The target is the ferredoxin subunit of 3-phenylpropionate/trans-cinnamate dioxygenase from Pseudomonadota.

Target sequence: MPVLQTTLLSDSPLLAAGAVQDFPPGGRKLVFAPGGETILLLNVEGEFYAMENSCPHAGASLASGACDAHVLTCPAHGLKFNIRNGQCTASLQMMIPLYEVLEREGRLWLKRPDTVM

Starting minibinder sequence: HIKRLFFVRIVRKSKGGLLVEQWYLFVEVDGKYMVFDLTNKKIFPLGMTKEEFDNLIEVLKNSPNAKVIDLLKQ

Computed backbone of the complex, before any changes:
């Protein structure tokens, strides 16, 4: 299956996120989805985390936020989020939507978790 | 002619229903594809092959939520 078809034809889909070798530990990158969503992808010590690049408080980009271990700080108002589950440490009602990160043949792919419901 | 440069505006709804515009510059430099986030003044790698990038541009051109302008036309 060509990577381009997987990226573009699936609505619940794998989004191409590039080669692992181009994405070293401590790095970050943006991934763009067909619906216009922007996804922040982090490499934290060899573990990949992906989330919607929009702070749930006011929509600010999270891309420049400090990441200390697994806690990402929104640069706008300083809210802190656990990148493993997307939950704000100070408010259980604020969550960043997460994407599943898959590694296949040296390349990364993002999938929004399916909700059958 | 070798460089690729696209201005991309993406419009999405925020949680309050207000429209948010995001502005990007997608660029090829020396065979690598990168994005300048003009709102945050940051540059990020895309890590894409040429085929993946071409396909992303086509998807965005066809999206009602995006406008794509080829600044070099090649």
């Amino acid at each position: 299956m060509p990577v381009l078809q997987t990226t573009l034809l699936s609505d619940s889909p794998l989004l191409a996120a590039g080669a692992v070798q181009d994405f070293p530990p401590g790095g970050r990158k943006l991934v763009f989805a067909p619906g216009g969503e922007t996804i922040l992808l982090l490499n934290v010590e060899g573990e990949f985390y992906a989330m919607e690049n929009s702070c749930p408080h006011a929509g600010a980009s999270l891309a420049s936020g400090a990441c200390d271990a697994h806690v990402l700080t929104c640069p706008a108002h300083g809210l802190k989020f656990n990148i493993r589950n997307g939950q704000c440490t100070a408010s259980l009602q604020m969550m960043i939507p997460l994407y599943e990160v898959l590694e296949r043949e040296g390349r990364l792919w993002l999938k929004r978790p399916d909700t059958v419901m | 002619h070798i460089k690729r440069l696209f201005f991309v505006r993406i419009v999405r709804k925020s949680k309050g229903g207000l429209l948010v515009e995001q502005w990007y510059l997608f660029v090829e430099v020396d065979g690598k594809y990168m994005v300048f986030d003009l709102t945050n003044k940051k540059i990020f790698p895309l890590g894409m092959t040429k085929e993946e990038f071409d396909n992303l541009i086509e998807v965005l051109k066809n999206s009602p939520n995006a406008k794509v302008i080829d600044l070099l036309k090649q």

All structures and binding effects here are computed, and it would take experiments to confirm them.

Q: Binder Asn55, in the helix, makes no lasting contact with the target. Is the predicted effect of Asn55→Glu on affinity positive, negative, or null?

A: Essentially null, so Asn55 stays. Glu55 finds no regular partner either, which probably explains why the added charge matters so little. A backbone hydrogen bond appears between binder Gly47 and target Ala19, with no evident benefit.

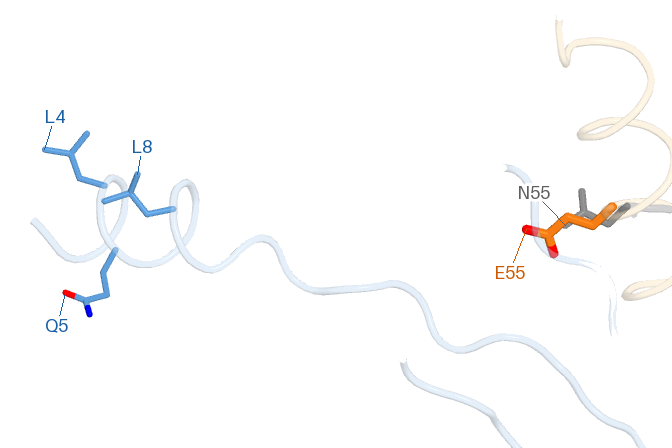
Asn55→Glu, with the old side chain in gray, the new one in orange, and target Leu4, Gln5 and Leu8 in blue. These views use one predicted model apiece and draw its polar contacts as dashes; the discussion ignores those that don't recur across predictions.

Q: Binder Ser63, in a loop, just grazes target Pro34. Is Ser63→Phe, together with Asn55→Val in the helix, predicted to strengthen or weaken binding?

A: Predicted to weaken it, and neither mutation is kept. The variant has no reliable placement on the target, so there are no contacts to explain the loss or assign it to one mutation.

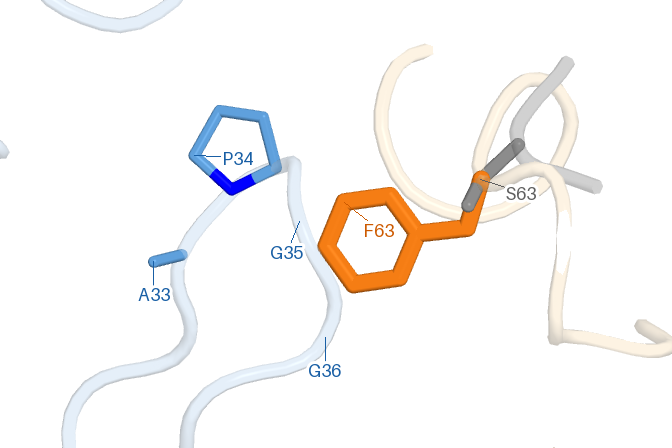
Ser63→Phe, with the variant laid onto the earlier design's pose, and target Ala33, Pro34, Gly35 and Gly36.

Q: Binder Tyr24, on the second strand, rests against target Phe32 and hydrogen-bonds to target Thr38. Tyr24→Lys: good idea or bad idea for binding?

A: Bad idea, by the prediction: binding drops sharply, and Tyr24 stays. How this variant would dock is uncertain. A flexible, charged lysine is probably a poor substitute for an aromatic ring beside the target's phenylalanine.

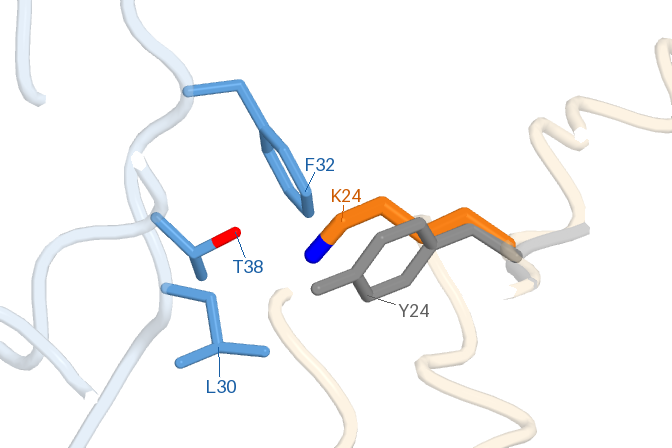
Tyr24→Lys, with the variant laid onto the earlier design's pose, and target Leu30, Phe32 and Thr38.

Q: Back at the binder loop that brushes target Pro34, is the effect of Ser63→Leu alone positive, negative, or null?

A: Negative for predicted affinity, with no dependable pose, so Ser63 stays. Both variants with a large hydrophobic residue here lose ground, hinting that the loop prefers something small or polar.

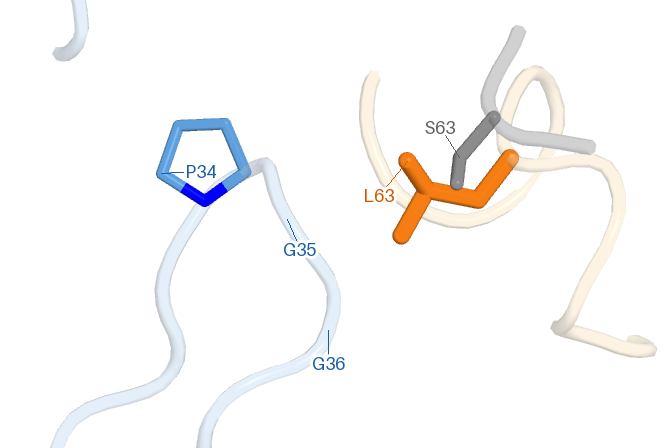
Ser63→Leu, with target Pro34, Gly35 and Gly36.

Q: Binder Ile10, on the first strand, lies against target Phe32 and Gly36. Is Ile10→Asn predicted to strengthen or weaken binding?

A: Predicted to weaken it, so Ile10 is retained. The bound arrangement becomes unclear, but a polar amide plausibly cannot replace isoleucine's hydrocarbon surface against the target's ring.

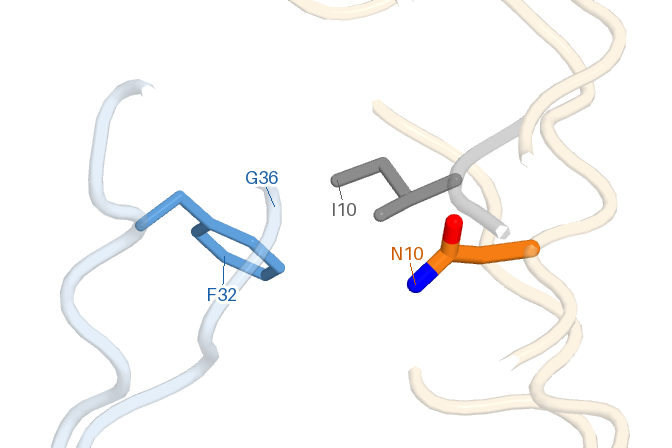
Ile10→Asn, with target Phe32 and Gly36.

Q: Binder Lys15, in a loop, touches target Pro56, while binder Val59, in the helix, touches target Pro34. Lys15→Leu with Val59→Thr: good idea or bad idea?

A: Good idea: predicted affinity rises, and this becomes the best design so far. Thr59 still meets target Pro34. Leu15 occupies a different patch, against target Glu52, Pro97 and Pro113, and its backbone hydrogen-bonds to that glutamate.

Elsewhere, binder Arg12 gains contact with target Glu37, and binder Leu18 with target Pro56 and Ala58. Hydrogen bonds from binder Tyr24 to target Thr38 and from the binder's Leu46 backbone to target Lys29 disappear. A better-seated loop may explain the gain, but the mutations arrive together and neither can claim it alone.

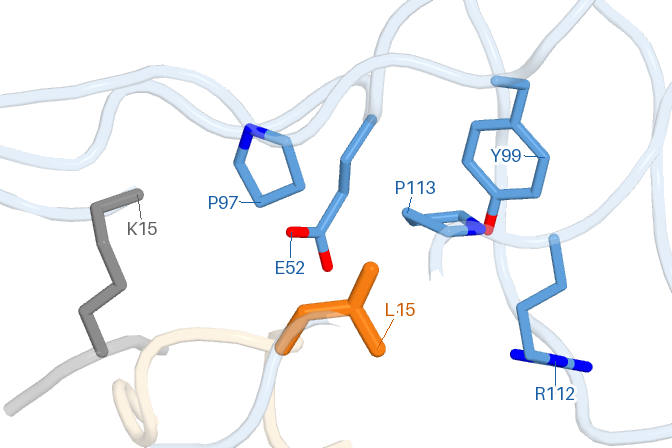
Lys15→Leu, with the old binder laid onto the new pose, and target Glu52, Pro97, Tyr99, Arg112 and Pro113.

Q: Binder Gln22, on the second strand, hydrogen-bonds to target Thr38 and the backbone of target Asn53. Is the effect of Gln22→Arg, plus the reversal Thr59→Val beside target Pro34, positive, negative, or null?

A: Null; predicted binding is about the same, so Gln22 and Thr59 remain. Arg22 hydrogen-bonds to the target backbone at Asn53 and Gly59 and leans on target Ser61. Val59 keeps the proline contact, and binder Tyr24 regains its bond to target Thr38. Another long polar side chain seems acceptable at position 22, and threonine may be dispensable at 59, though opposing effects could be cancelling.

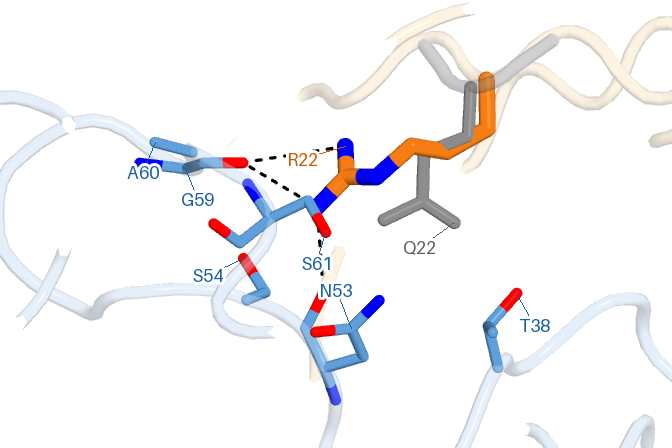
Gln22→Arg, with target Thr38, Asn53, Ser54, Gly59, Ala60 and Ser61.

Q: Binder Arg12, on the first strand, forms a salt bridge with target Glu52, touches target Glu37, and hydrogen-bonds to the target's Thr38 and Gly36 backbone. Is Arg12→Ile predicted to strengthen or weaken binding?

A: Predicted to weaken it greatly, and Arg12 stays. No trustworthy pose emerges. Isoleucine's side chain has neither a charge nor hydrogen-bond donors, so it probably leaves this acidic patch unsatisfied.

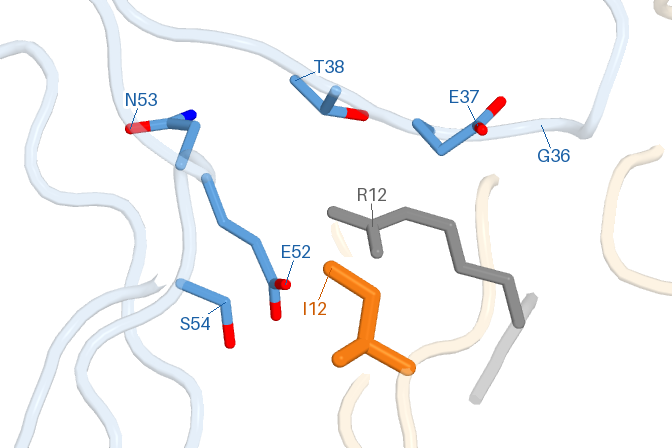
Arg12→Ile, with target Gly36, Glu37, Thr38 and Glu52.

Q: Binder Asn65, in a loop, hydrogen-bonds to the backbone of target Gly35. Asn65→Tyr: good idea or bad idea?

A: Good idea, with a large rise in predicted affinity that makes this the best design so far. Tyr65 trades the hydrogen bond for packing against target Gly35 and Gly36. Glycines leave their backbone accessible, which likely suits a flat ring.

Other contacts shift too. Binder Thr39 and Asn40 settle against target Ser61, and binder Phe44 against target Ser64. Binder Asn40 loses side-chain hydrogen bonds with those serines, and binder Val35 leaves target Phe32.

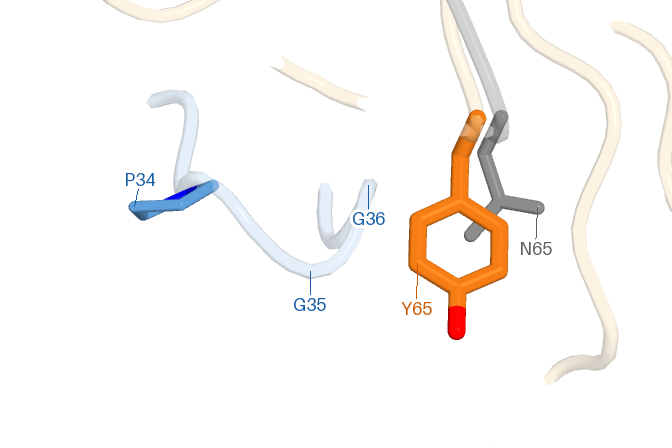
Asn65→Tyr, with target Pro34, Gly35 and Gly36.

Q: Binder Tyr24 now sits against target Leu30 and Phe32 and hydrogen-bonds to target Asn53. Is the effect of Tyr24→Leu positive, negative, or null?

A: Strongly negative for computed affinity, so Tyr24 stays. Leu24 holds on to target Phe32 but loses the other partners, and a salt bridge gained between binder Glu52 and target Arg107 does not make up the difference. Together with the lysine result, this suggests that the site rewards tyrosine's combination of a broad ring and a polar tip.

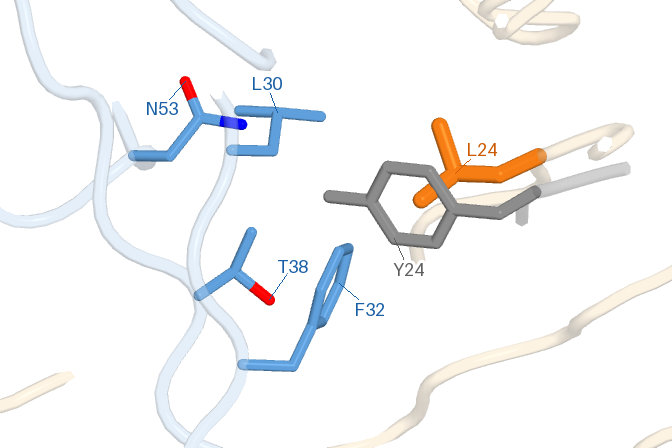
Tyr24→Leu, with target Leu30, Phe32, Thr38 and Asn53.

Q: Ile10→Leu swaps the binder residue touching target Phe32 and Gly36 for its isomer. Is it predicted to strengthen or weaken binding?

A: Predicted to weaken it by a wide margin, and Ile10 remains. Leu10 reaches target Phe32 but no longer Gly36, a small change for so large a loss. Since asparagine also falls short, isoleucine's shape may matter: it branches close to the backbone, a feature that favors strands.

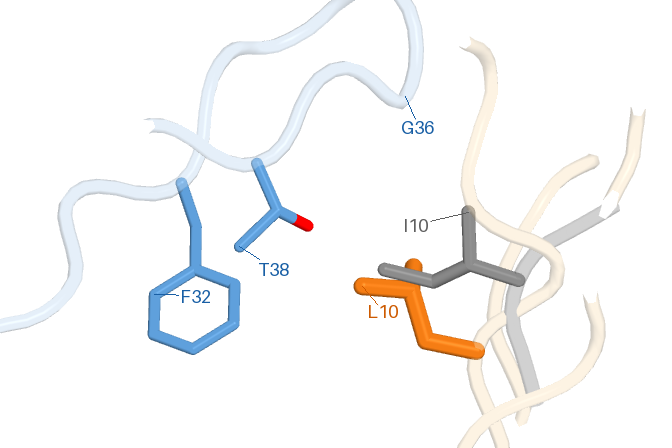
Ile10→Leu, with target Phe32, Gly36 and Thr38.

Q: Binder Gln22 still links target Thr38 to the backbone of target Asn53. Gln22→Thr: good idea or bad idea?

A: Bad idea; predicted binding falls steeply, and Gln22 is kept. The variant cannot be placed with any certainty. Threonine is polar, but it is probably too short to reach the partners available to glutamine or arginine.

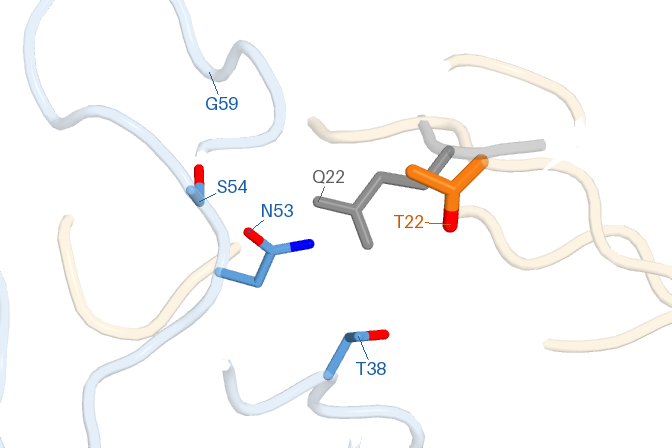
Gln22→Thr, with target Thr38, Asn53, Ser54 and Gly59.

Q: Binder Leu56, in the helix, presses against target Phe32. Is the effect of Leu56→Asn positive, negative, or null?

A: Positive for predicted affinity, and the variant becomes the best design so far. Asn56 still touches target Phe32 and adds a hydrogen bond to its backbone, while binder Thr59 picks up target Ala33. Even a hydrophobic residue has polar backbone atoms, and engaging them while preserving the packing is the likely advantage.

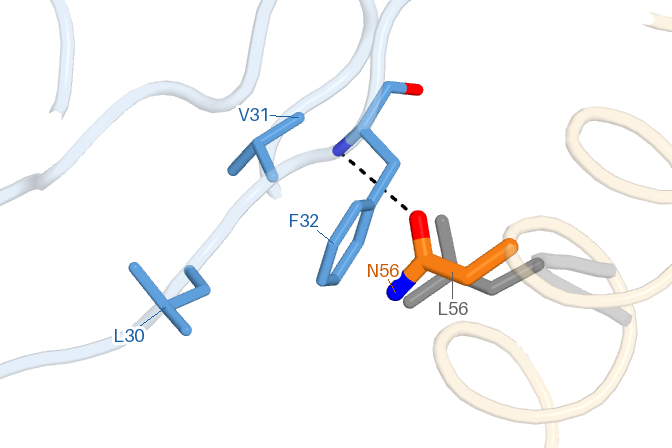
Leu56→Asn, with target Leu30, Val31 and Phe32.

Q: Binder Gln22 bonds to target Thr38 and Asn53, and its strand neighbor Tyr24 contacts target Leu30, Phe32 and Asn53. Is Gln22→Leu with Tyr24→Leu predicted to strengthen or weaken binding?

A: Predicted to weaken it, so neither is adopted. Leu22 touches target Thr38 and Leu24 touches target Phe32, but the hydrogen bonds of both positions vanish, as does the one from binder Asn56. Greasy contact seems a poor replacement for this polar network, though the cost of Leu22 itself is not isolated.

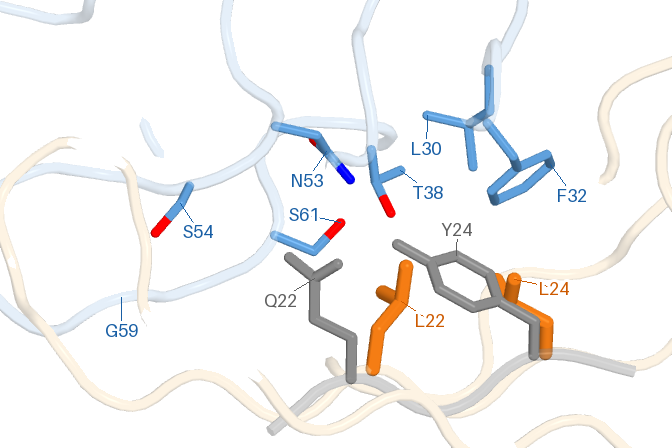
Gln22→Leu and Tyr24→Leu, with target Leu30, Phe32, Thr38 and Asn53.

Q: Binder Leu18, on the second strand, rests on target Ala58. Leu18→Gln: good idea or bad idea?

A: Neither, really. Predicted binding holds steady, and Leu18 stays. Gln18 instead touches target Pro56 and hydrogen-bonds to its backbone, apparently an even trade.

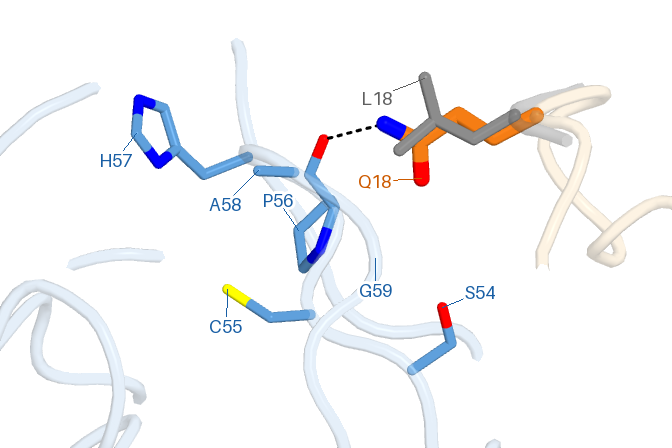
Leu18→Gln, with the target stretch from Ser54 to Gly59, including Pro56 and Ala58.

Q: Binder Asn40, in a loop, lies against target Ser61 and hydrogen-bonds to its backbone. Is the effect of Asn40→Trp positive, negative, or null?

A: Negative for modelled affinity, so Asn40 remains. Trp40 lies against target Pro75 and Ala76 instead, and binder Asp37 gains contact with target Ala63. The new packing apparently does not repay the loss of a compact polar fit at the serine.

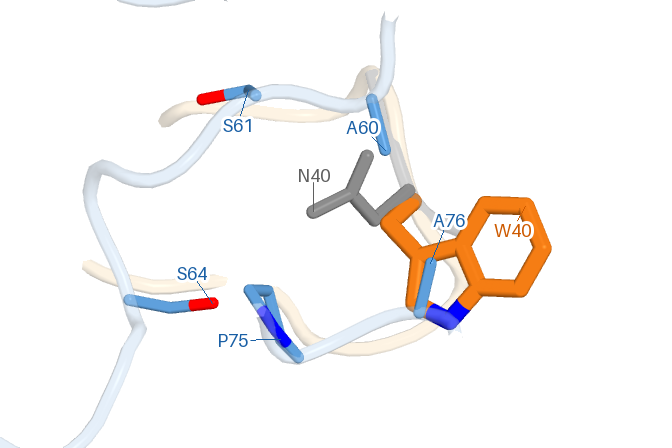
Asn40→Trp, with target Ala60, Ser61, Ser64, Pro75 and Ala76.

Q: Binder Leu15 now nestles among target Glu37, Glu52, Pro97, Tyr99, Pro113 and Val116, with its backbone bonded to target Glu52. Is Leu15→Asn predicted to strengthen or weaken binding?

A: Neither; predicted binding stays about the same, and Leu15 is kept. Asn15 touches only target Pro97, while binder Tyr24 gains a hydrogen bond to target Thr38. The contacts do not readily explain why losing so much packing costs so little. The earlier gain from Lys15→Leu with Val59→Thr may owe more to removing lysine than to adding leucine, but no variant tests that directly.

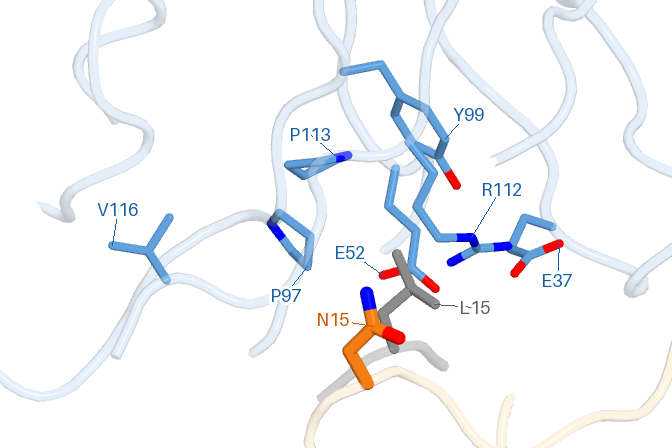
Leu15→Asn, with target Glu37, Glu52, Pro97, Tyr99, Pro113 and Val116.

The best design overall carries Lys15→Leu, Leu56→Asn, Val59→Thr and Asn65→Tyr. It is predicted to bind far better than the starting design, and its interface is modelled with confidence.

Final sequence: HIKRLFFVRIVRKSLGGLLVEQWYLFVEVDGKYMVFDLTNKKIFPLGMTKEEFDNNIETLKNSPYAKVIDLLKQ

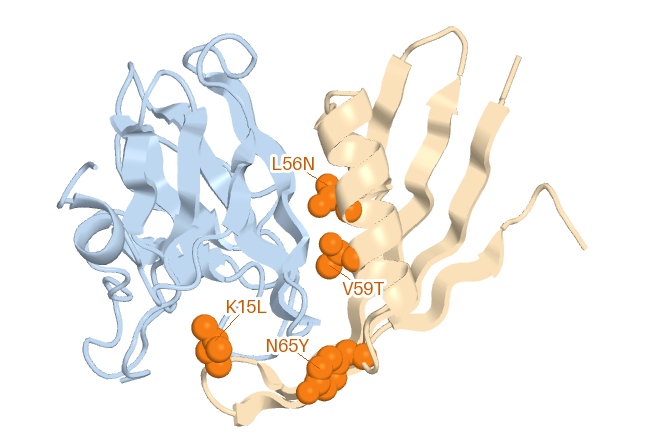
The whole final complex, with the target in pale blue, the binder in pale orange, and side chains that differ from the start as orange spheres.

The predictions favor a binder that surrounds target Phe32 with well-fitted side chains and engages the backbone nearby. On the binder, that means isoleucine at 10, tyrosine's ring and hydroxyl at 24, and an asparagine at 56 that both packs and hydrogen-bonds. A tyrosine at 65, lying over target Gly35 and Gly36, brings the largest predicted gain of any step.

Beside this core, they favor polar side chains of suitable reach: binder Arg12 at target Glu37 and Glu52, a long hydrogen-bond donor at binder position 22 for the backbone of target Asn53, and the binder's compact Asn40 at target Ser61. Binder positions 15, 18 and 55 each tolerate a polar substitution, and 59 appears to accept threonine or valine.

The changes to avoid in the binder, on these predictions, are removing the ring at 24, swapping isoleucine at 10 even for leucine, shortening the side chain at 22, and putting bulky hydrophobic residues at 12, 40 or 63.